# A nanobody against an actinomycete acyl carrier protein

The surface this nanobody covers, on an acyl carrier protein from Actinomycetes, combines helices and loops. It offers aspartates, arginines and a hydrophobic patch containing methionines.

Target sequence: MENLGVFETLREAIVETLPELEPADIRADDTLRDLGANSVDRMNIISETLEAQDLKVSMVEFGELRTLQEIVDLIEKKRAAAAQ

Starting nanobody: QVQLQESGGGLVQAGGSLRLSCAASGSISSINPITWYRQAPGKQREWVATMLSSGRTKYASSVEGRFTLSRDNAKNTVYLQMNSLKPEDTAVYYCNLPLVFFEYWGQGTQVTVSS

Predicted starting complex, target first:
Amino acid sequence: MENLGVFETLREAIVETLPELEPADIRADDTLRDLGANSVDRMNIISETLEAQDLKVSMVEFGELRTLQEIVDLIEKKRAAAAQ
Amino acid sequence: QVQLQESGGGLVQAGGSLRLSCAASGSISSINPITWYRQAPGKQREWVATMLSSGRTKYASSVEGRFTLSRDNAKNTVYLQMNSLKPEDTAVYYCNLPLVFFEYWGQGTQVTVSS
């Protein structure tokens, strides 16, 4: 399976969970809550993004993040560490 | 811990204006993003407006053109300027700091618009 960029993977997970959203309306400075994600949606979106990147990361590490960019930055950091 | 404190509510006649403040304190380097909600008696809490970390603003259609967000990053404060107030705007107004799995709420400030 070809790996997409982390932000594109996150955007796909968001659209799958919230299908009324257009991908172009999902921006790095948005929050999952502003996009309409409830608490279950937010957990599912992050979990799906991690699964697509073949990563296992505790949900606790995401809890104090705010924006999509911050989520992407953490996942990219974890992906880089796993490549070691 | 983060604490949010709303202020600026009160009683005003229809057509009047109020400016609400949401000030953040505690272990926080930036107040943004900040969201305003309101809740009238017997109604569900409703989204009003959002100030994103970039400075982008979003408004509910019921308030767009009448309410304006601004911020003072040095004071960790977001303001909601409410103009052309209507009796339908009567509610307790709350500010909210959404994190991915947590959120902080203020205690709310009452806005009452008399006809």

Structures and outcomes alike are computed, with no experiment behind them. Numbering runs sequentially along each chain, without an antibody scheme. Every change is made in the binder and compared with the parent, the best design so far.

## Trial 1: aspartate in place of Pro33

Q: Pro33, in CDR1, rests against the target's Thr31 and Arg66. Is aspartate predicted to help, hurt or be neutral?

A: It hurts. No reliable pose emerges. Proline's rigid ring may matter more than a possible charge pairing with Arg66.

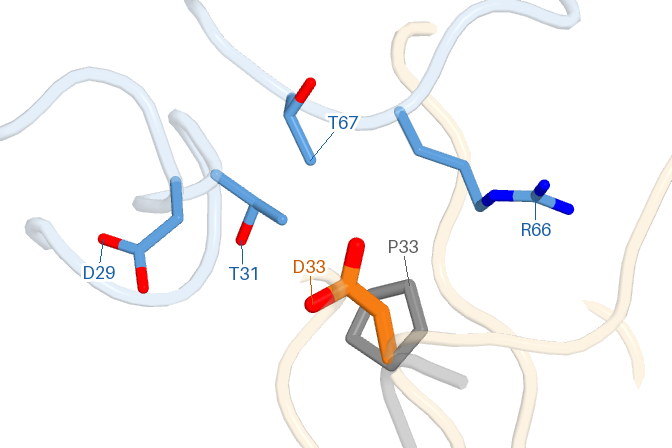
Aspartate (orange) in place of Pro33 (gray), with target Asp29, Thr31, Arg66 and Thr67 (blue). Dashes in these pictures mark polar contacts in a single prediction; a bond that most other predictions lack is treated as absent in the text.

## Trial 2: glutamine in place of Phe101

Q: Phe101, in CDR3, contacts the target's Arg42, Met43, Met59, Phe62 and Gly63, sharing a backbone hydrogen bond with the last. Is predicted binding gained or reduced with glutamine?

A: Reduced, and the pose is uncertain. A polar amide probably suits this largely hydrophobic patch poorly.

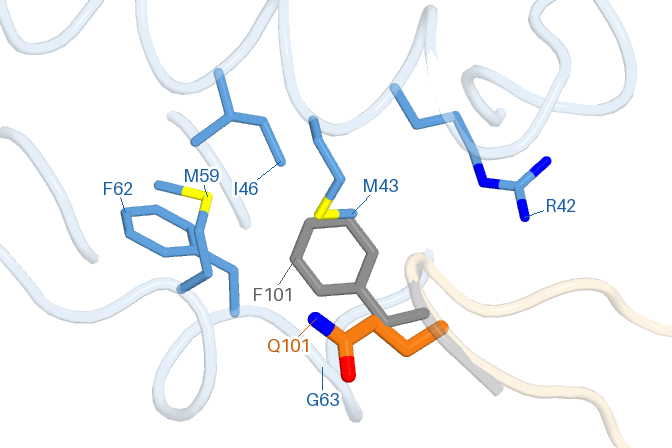
Glutamine in place of Phe101, with target Met43, Met59 and Phe62.

## Trial 3: lysine in place of Phe101

Q: With lysine replacing the ring on that same patch, does modelled binding match, exceed or fall short of the parent's?

A: It falls short, with no dependable placement. Burying a positive charge near the target's Arg42 is probably costly.

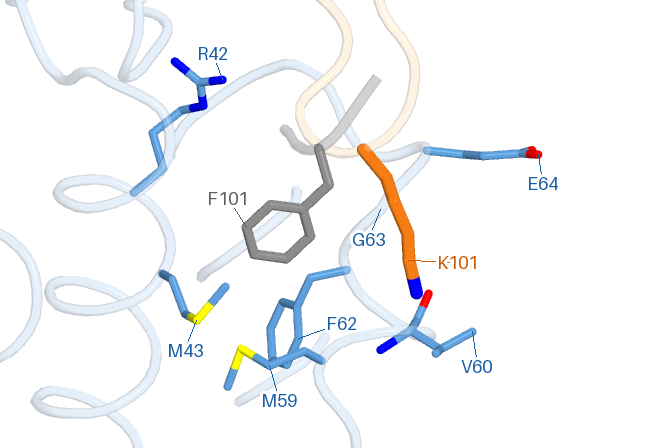
Lysine in place of Phe101, overlaid on the parent's pose, with target Arg42, Met43 and Met59.

## Trial 4: tryptophan in place of Ser53

Q: Ser53, in CDR2, only grazes the target's Asp29 and Thr67. Could you tell me whether tryptophan improves predicted affinity?

A: No, it drops. The complex becomes uncertain, perhaps because so large a ring lacks room.

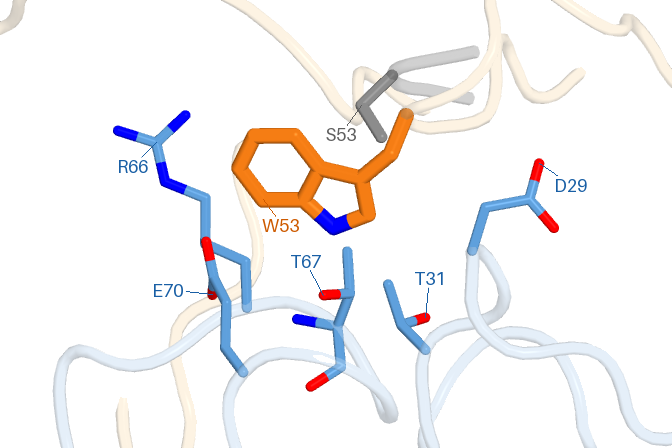
Tryptophan in place of Ser53, overlaid on the parent's pose, with target Asp29 and Thr67.

## Trial 5: tyrosine in place of Phe101

Q: Tyrosine adds a hydroxyl to the ring lying against the target's Met43, Met59 and Phe62. Is this variant expected to bind less well than the parent?

A: Yes, less well, and without a trustworthy pose. All three replacements add polarity, suggesting that this patch prefers a purely nonpolar side chain.

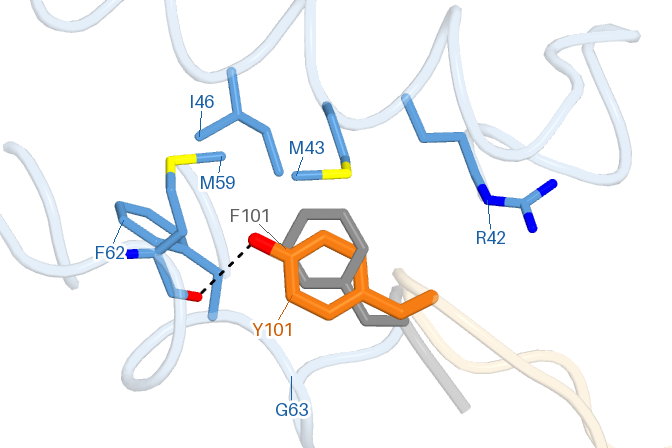
Tyrosine in place of Phe101, with target Met43, Met59 and Phe62.

## Trial 6: tyrosine in place of Pro98

Q: Pro98, in CDR3, leans on the target's Arg33. How does tyrosine rate in the prediction: helpful, harmful or neutral?

A: Harmful. The binder's placement is doubtful, and the added bulk may crowd the loop.

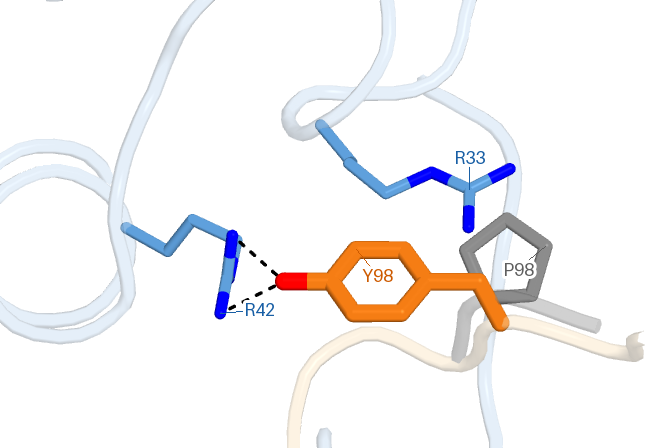
Tyrosine in place of Pro98, with target Arg33 and Arg42.

## Trial 7: asparagine in place of Ser54

Q: Ser54, in CDR2, touches and hydrogen-bonds to the target's Asp29. Does asparagine raise or reduce computed binding?

A: It reduces it, leaving no convincing pose. Asparagine can also donate a hydrogen bond, but may be too long here.

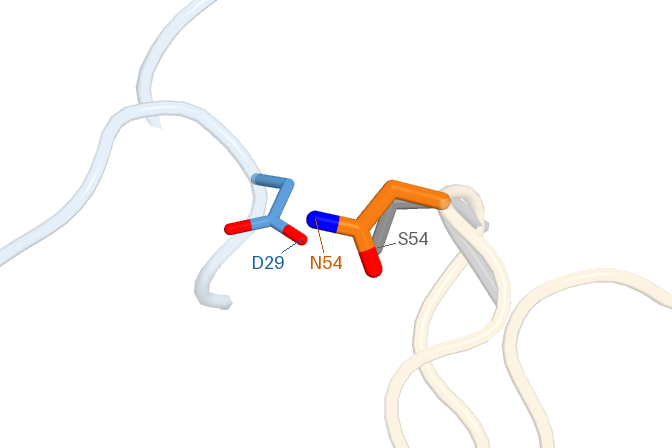
Asparagine in place of Ser54, overlaid on the parent's pose, with target Asp29.

## Trial 8: serine in place of Asn32

Q: Asn32, in CDR1, has a backbone hydrogen bond with the target's Arg66. Does serine retain, exceed or fall short of the parent's predicted binding?

A: It exceeds it, and this variant becomes the parent. The bond persists, while the binder's Lys58 gains packing and a salt bridge with the target's Asp34. The benefit may come indirectly, from a small shift in seating.

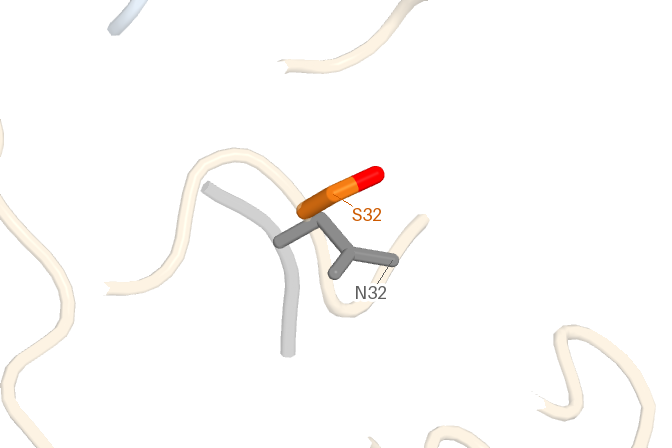
Serine in place of Asn32, with no target residue near enough to draw.

## Trial 9: isoleucine in place of Val100

Q: Val100, in CDR3, contacts the target's Gly63, Leu65 and Ile71, with backbone hydrogen bonds to Arg42, Gly63 and Leu65. Would you say isoleucine improves predicted affinity?

A: No, it holds about steady, so valine stays. Isoleucine adds packing against the target's Arg42 and Ile46 but loses Gly63. The binder's Phe101 also loses its Phe62 contact and Gly63 bond. Gains and losses seem to cancel.

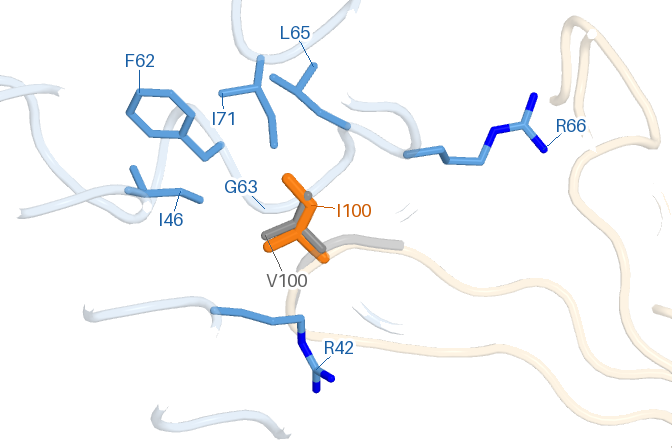
Isoleucine in place of Val100, with target Arg42, Ile46, Leu65 and Ile71.

## Trial 10: glycine in place of Phe102

Q: Phe102, in CDR3, merely brushes the target's Arg33 and Gly63. Is the glycine variant predicted to bind less well?

A: No, better, and glycine is carried forward. It makes no lasting target contact. The binder's Arg56 now lies against the target's Arg27, while its Lys58 stops packing against Asp34. These contacts hardly explain the gain; shedding an underused ring may let the loop settle.

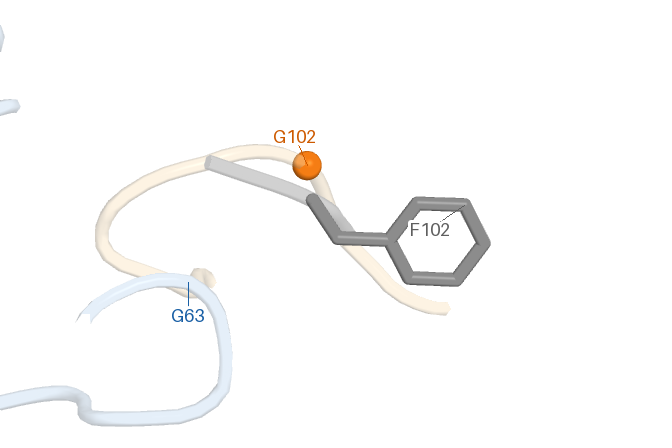
Glycine in place of Phe102, with target Gly63.

## Trial 11: glycine in place of Pro98

Q: Pro98 still rests on the target's Arg33. Should glycine help, hurt or leave modelled binding alone?

A: It helps, and joins the parent. Glycine only skims the target's Arg33 and Arg66, so the benefit may lie in extra room or backbone freedom.

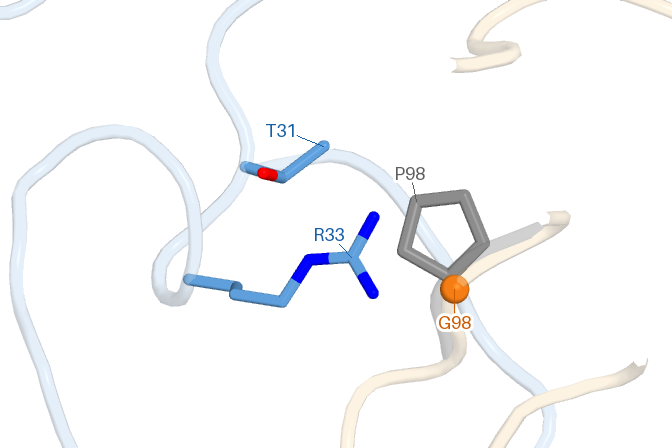
Glycine in place of Pro98, with target Thr31 and Arg33.

## Trial 12: leucine in place of Val100

Q: Val100 nestles against the target's Gly63, Leu65 and Ile71, with backbone bonds to Arg42 and Leu65. Is predicted binding gained or reduced with leucine?

A: Greatly reduced, with no credible pose. Valine and isoleucine branch at the beta carbon and leucine branches farther out, so shape probably matters beyond hydrophobicity.

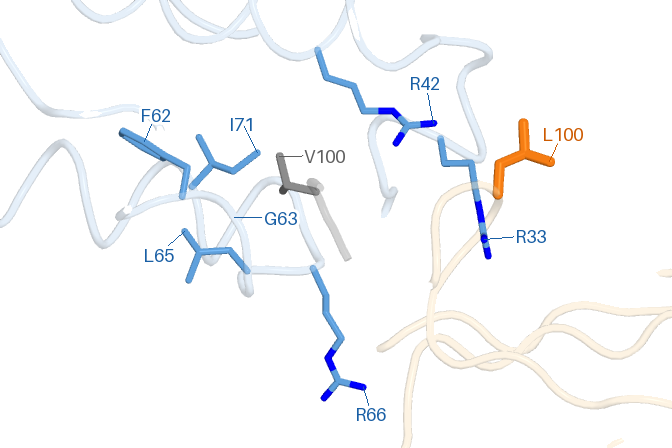
Leucine in place of Val100, overlaid on the parent's pose, with target Arg42, Leu65 and Ile71.

## Trial 13: tyrosine in place of Leu52

Q: Leu52, in CDR2, sits against the target's Asp29. With tyrosine, does computed binding match, exceed or fall short of the parent's?

A: It exceeds it, making this the new parent. Tyrosine spans the target's Asp29, Asp30 and Asp34 and hydrogen-bonds to Asp34. A broad ring tipped with a donor seems well suited to this acidic cluster.

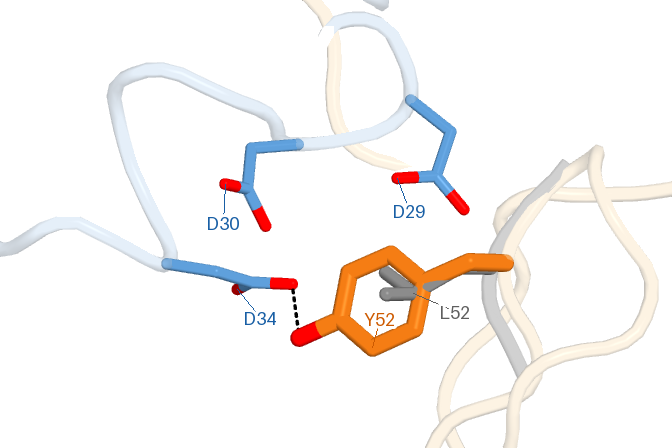
Tyrosine in place of Leu52, with target Asp29, Asp30 and Asp34.

## Trial 14: proline in place of Val100

Q: Val100 keeps its packing and its backbone bonds with the target's Arg42 and Leu65. Can you tell me whether proline improves expected affinity?

A: No, it drops sharply, and the pose is unresolved. Proline lacks both beta branching and a backbone NH, so it probably disrupts the fit and the pairing with Leu65.

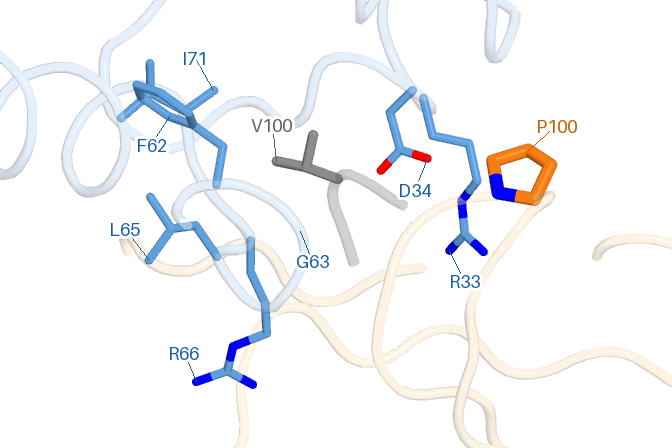
Proline in place of Val100, overlaid on the parent's pose, with target Gly63, Leu65 and Ile71.

## Trial 15: leucine in place of Ser30

Q: Ser30, in CDR1, makes a backbone hydrogen bond with the target's Arg66. Is the leucine variant modelled to bind less well?

A: Yes, less well. The bond survives, and the binder's Ile28 even gains contact with Arg66, so the contacts leave the decline unexplained.

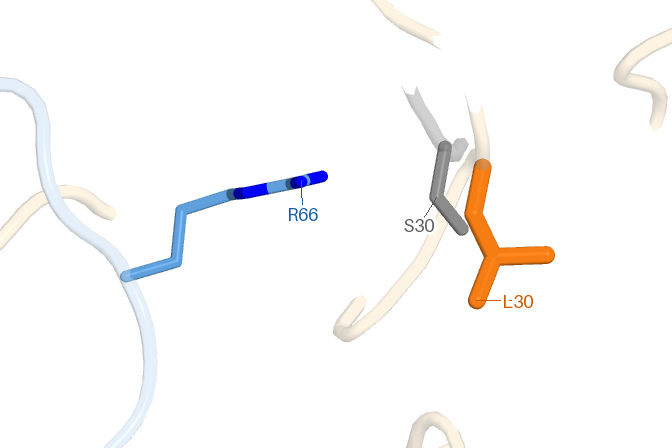
Leucine in place of Ser30, with target Arg66.

## Trial 16: arginine in place of Tyr52

Q: Tyr52 covers the target's Asp29, Asp30 and Asp34, hydrogen-bonding to the last. Is arginine predicted to help, hurt or be neutral?

A: It hurts. Arginine touches Asp29 and forms a salt bridge with Asp30 but loses Asp34, and the binder's Arg56 no longer packs against the target's Arg27. Opposite charge apparently cannot make up for tyrosine's fit.

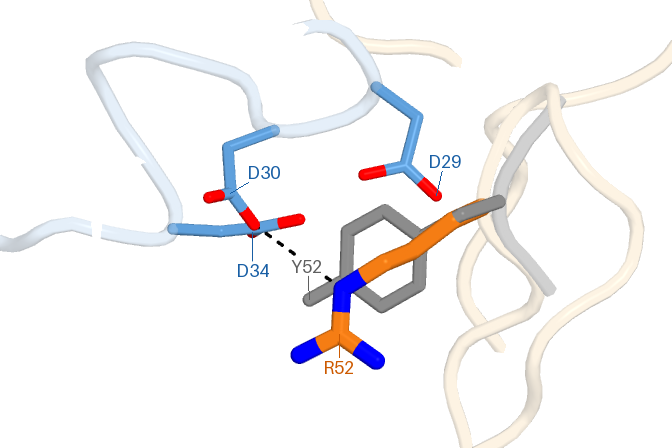
Arginine in place of Tyr52, with target Asp29, Asp30 and Asp34.

## Trial 17: tyrosine in place of Gly98

Q: Gly98 lightly brushes the target's Arg33 and Arg66. Does predicted binding rise or fall with tyrosine?

A: It falls steeply. The ring lies against Arg33, but the binder's Tyr52 loses its hydrogen bond to the target's Asp34. As in trial 6, bulk here may unsettle the wider interface.

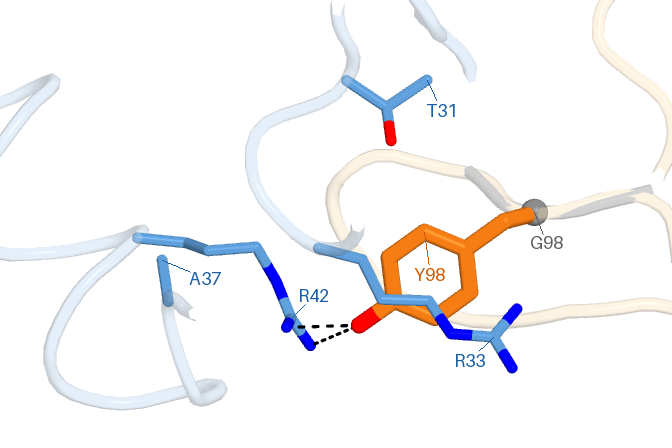
Tyrosine in place of Gly98, with target Thr31, Arg33, Ala37 and Arg42.

## The resulting design

The best design is the one from trial 13, carrying Ser32, Tyr52, Gly98 and Gly102. It has a confidently modelled interface and is predicted to bind far better than the start.

Its sequence: QVQLQESGGGLVQAGGSLRLSCAASGSISSISPITWYRQAPGKQREWVATMYSSGRTKYASSVEGRFTLSRDNAKNTVYLQMNSLKPEDTAVYYCNLGLVFGEYWGQGTQVTVSS

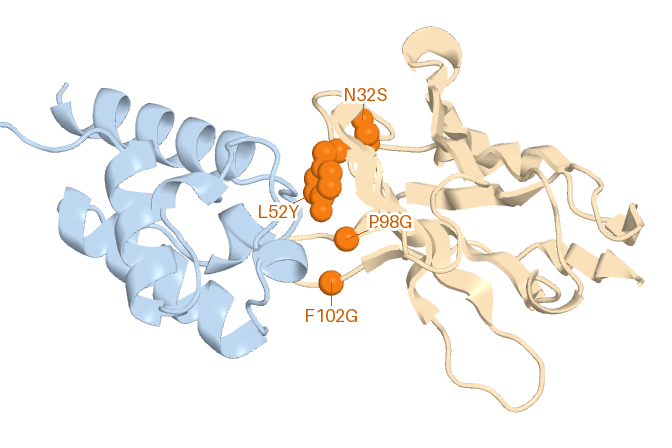
The final complex, with the target pale blue, the binder pale orange and the changed side chains as orange spheres.

## What this target wants

On the hydrophobic patch, the predictions favor phenylalanine at binder position 101 and a beta-branched valine or isoleucine at 100, whose backbone pairs with the target's Leu65. Over the aspartates they favor Tyr52 and Ser54, alongside the untested Arg56, which forms salt bridges with the target's Asp29 and Asp30. The binder's Ser30, Pro33, Leu97 and Leu99 gather around the target's Arg66, while its Asn96 and Glu103 engage the target's Arg33.

Where contact is light, the predictions favor small binder residues: serine at 32 and 53, and glycine at 98 and 102. They disfavor polarity at 101, leucine or proline at 100, large rings at 53 or 98, leucine at 30 and asparagine at 54. They also disfavor aspartate at 33 and arginine at 52, despite the opposite charges nearby on the target.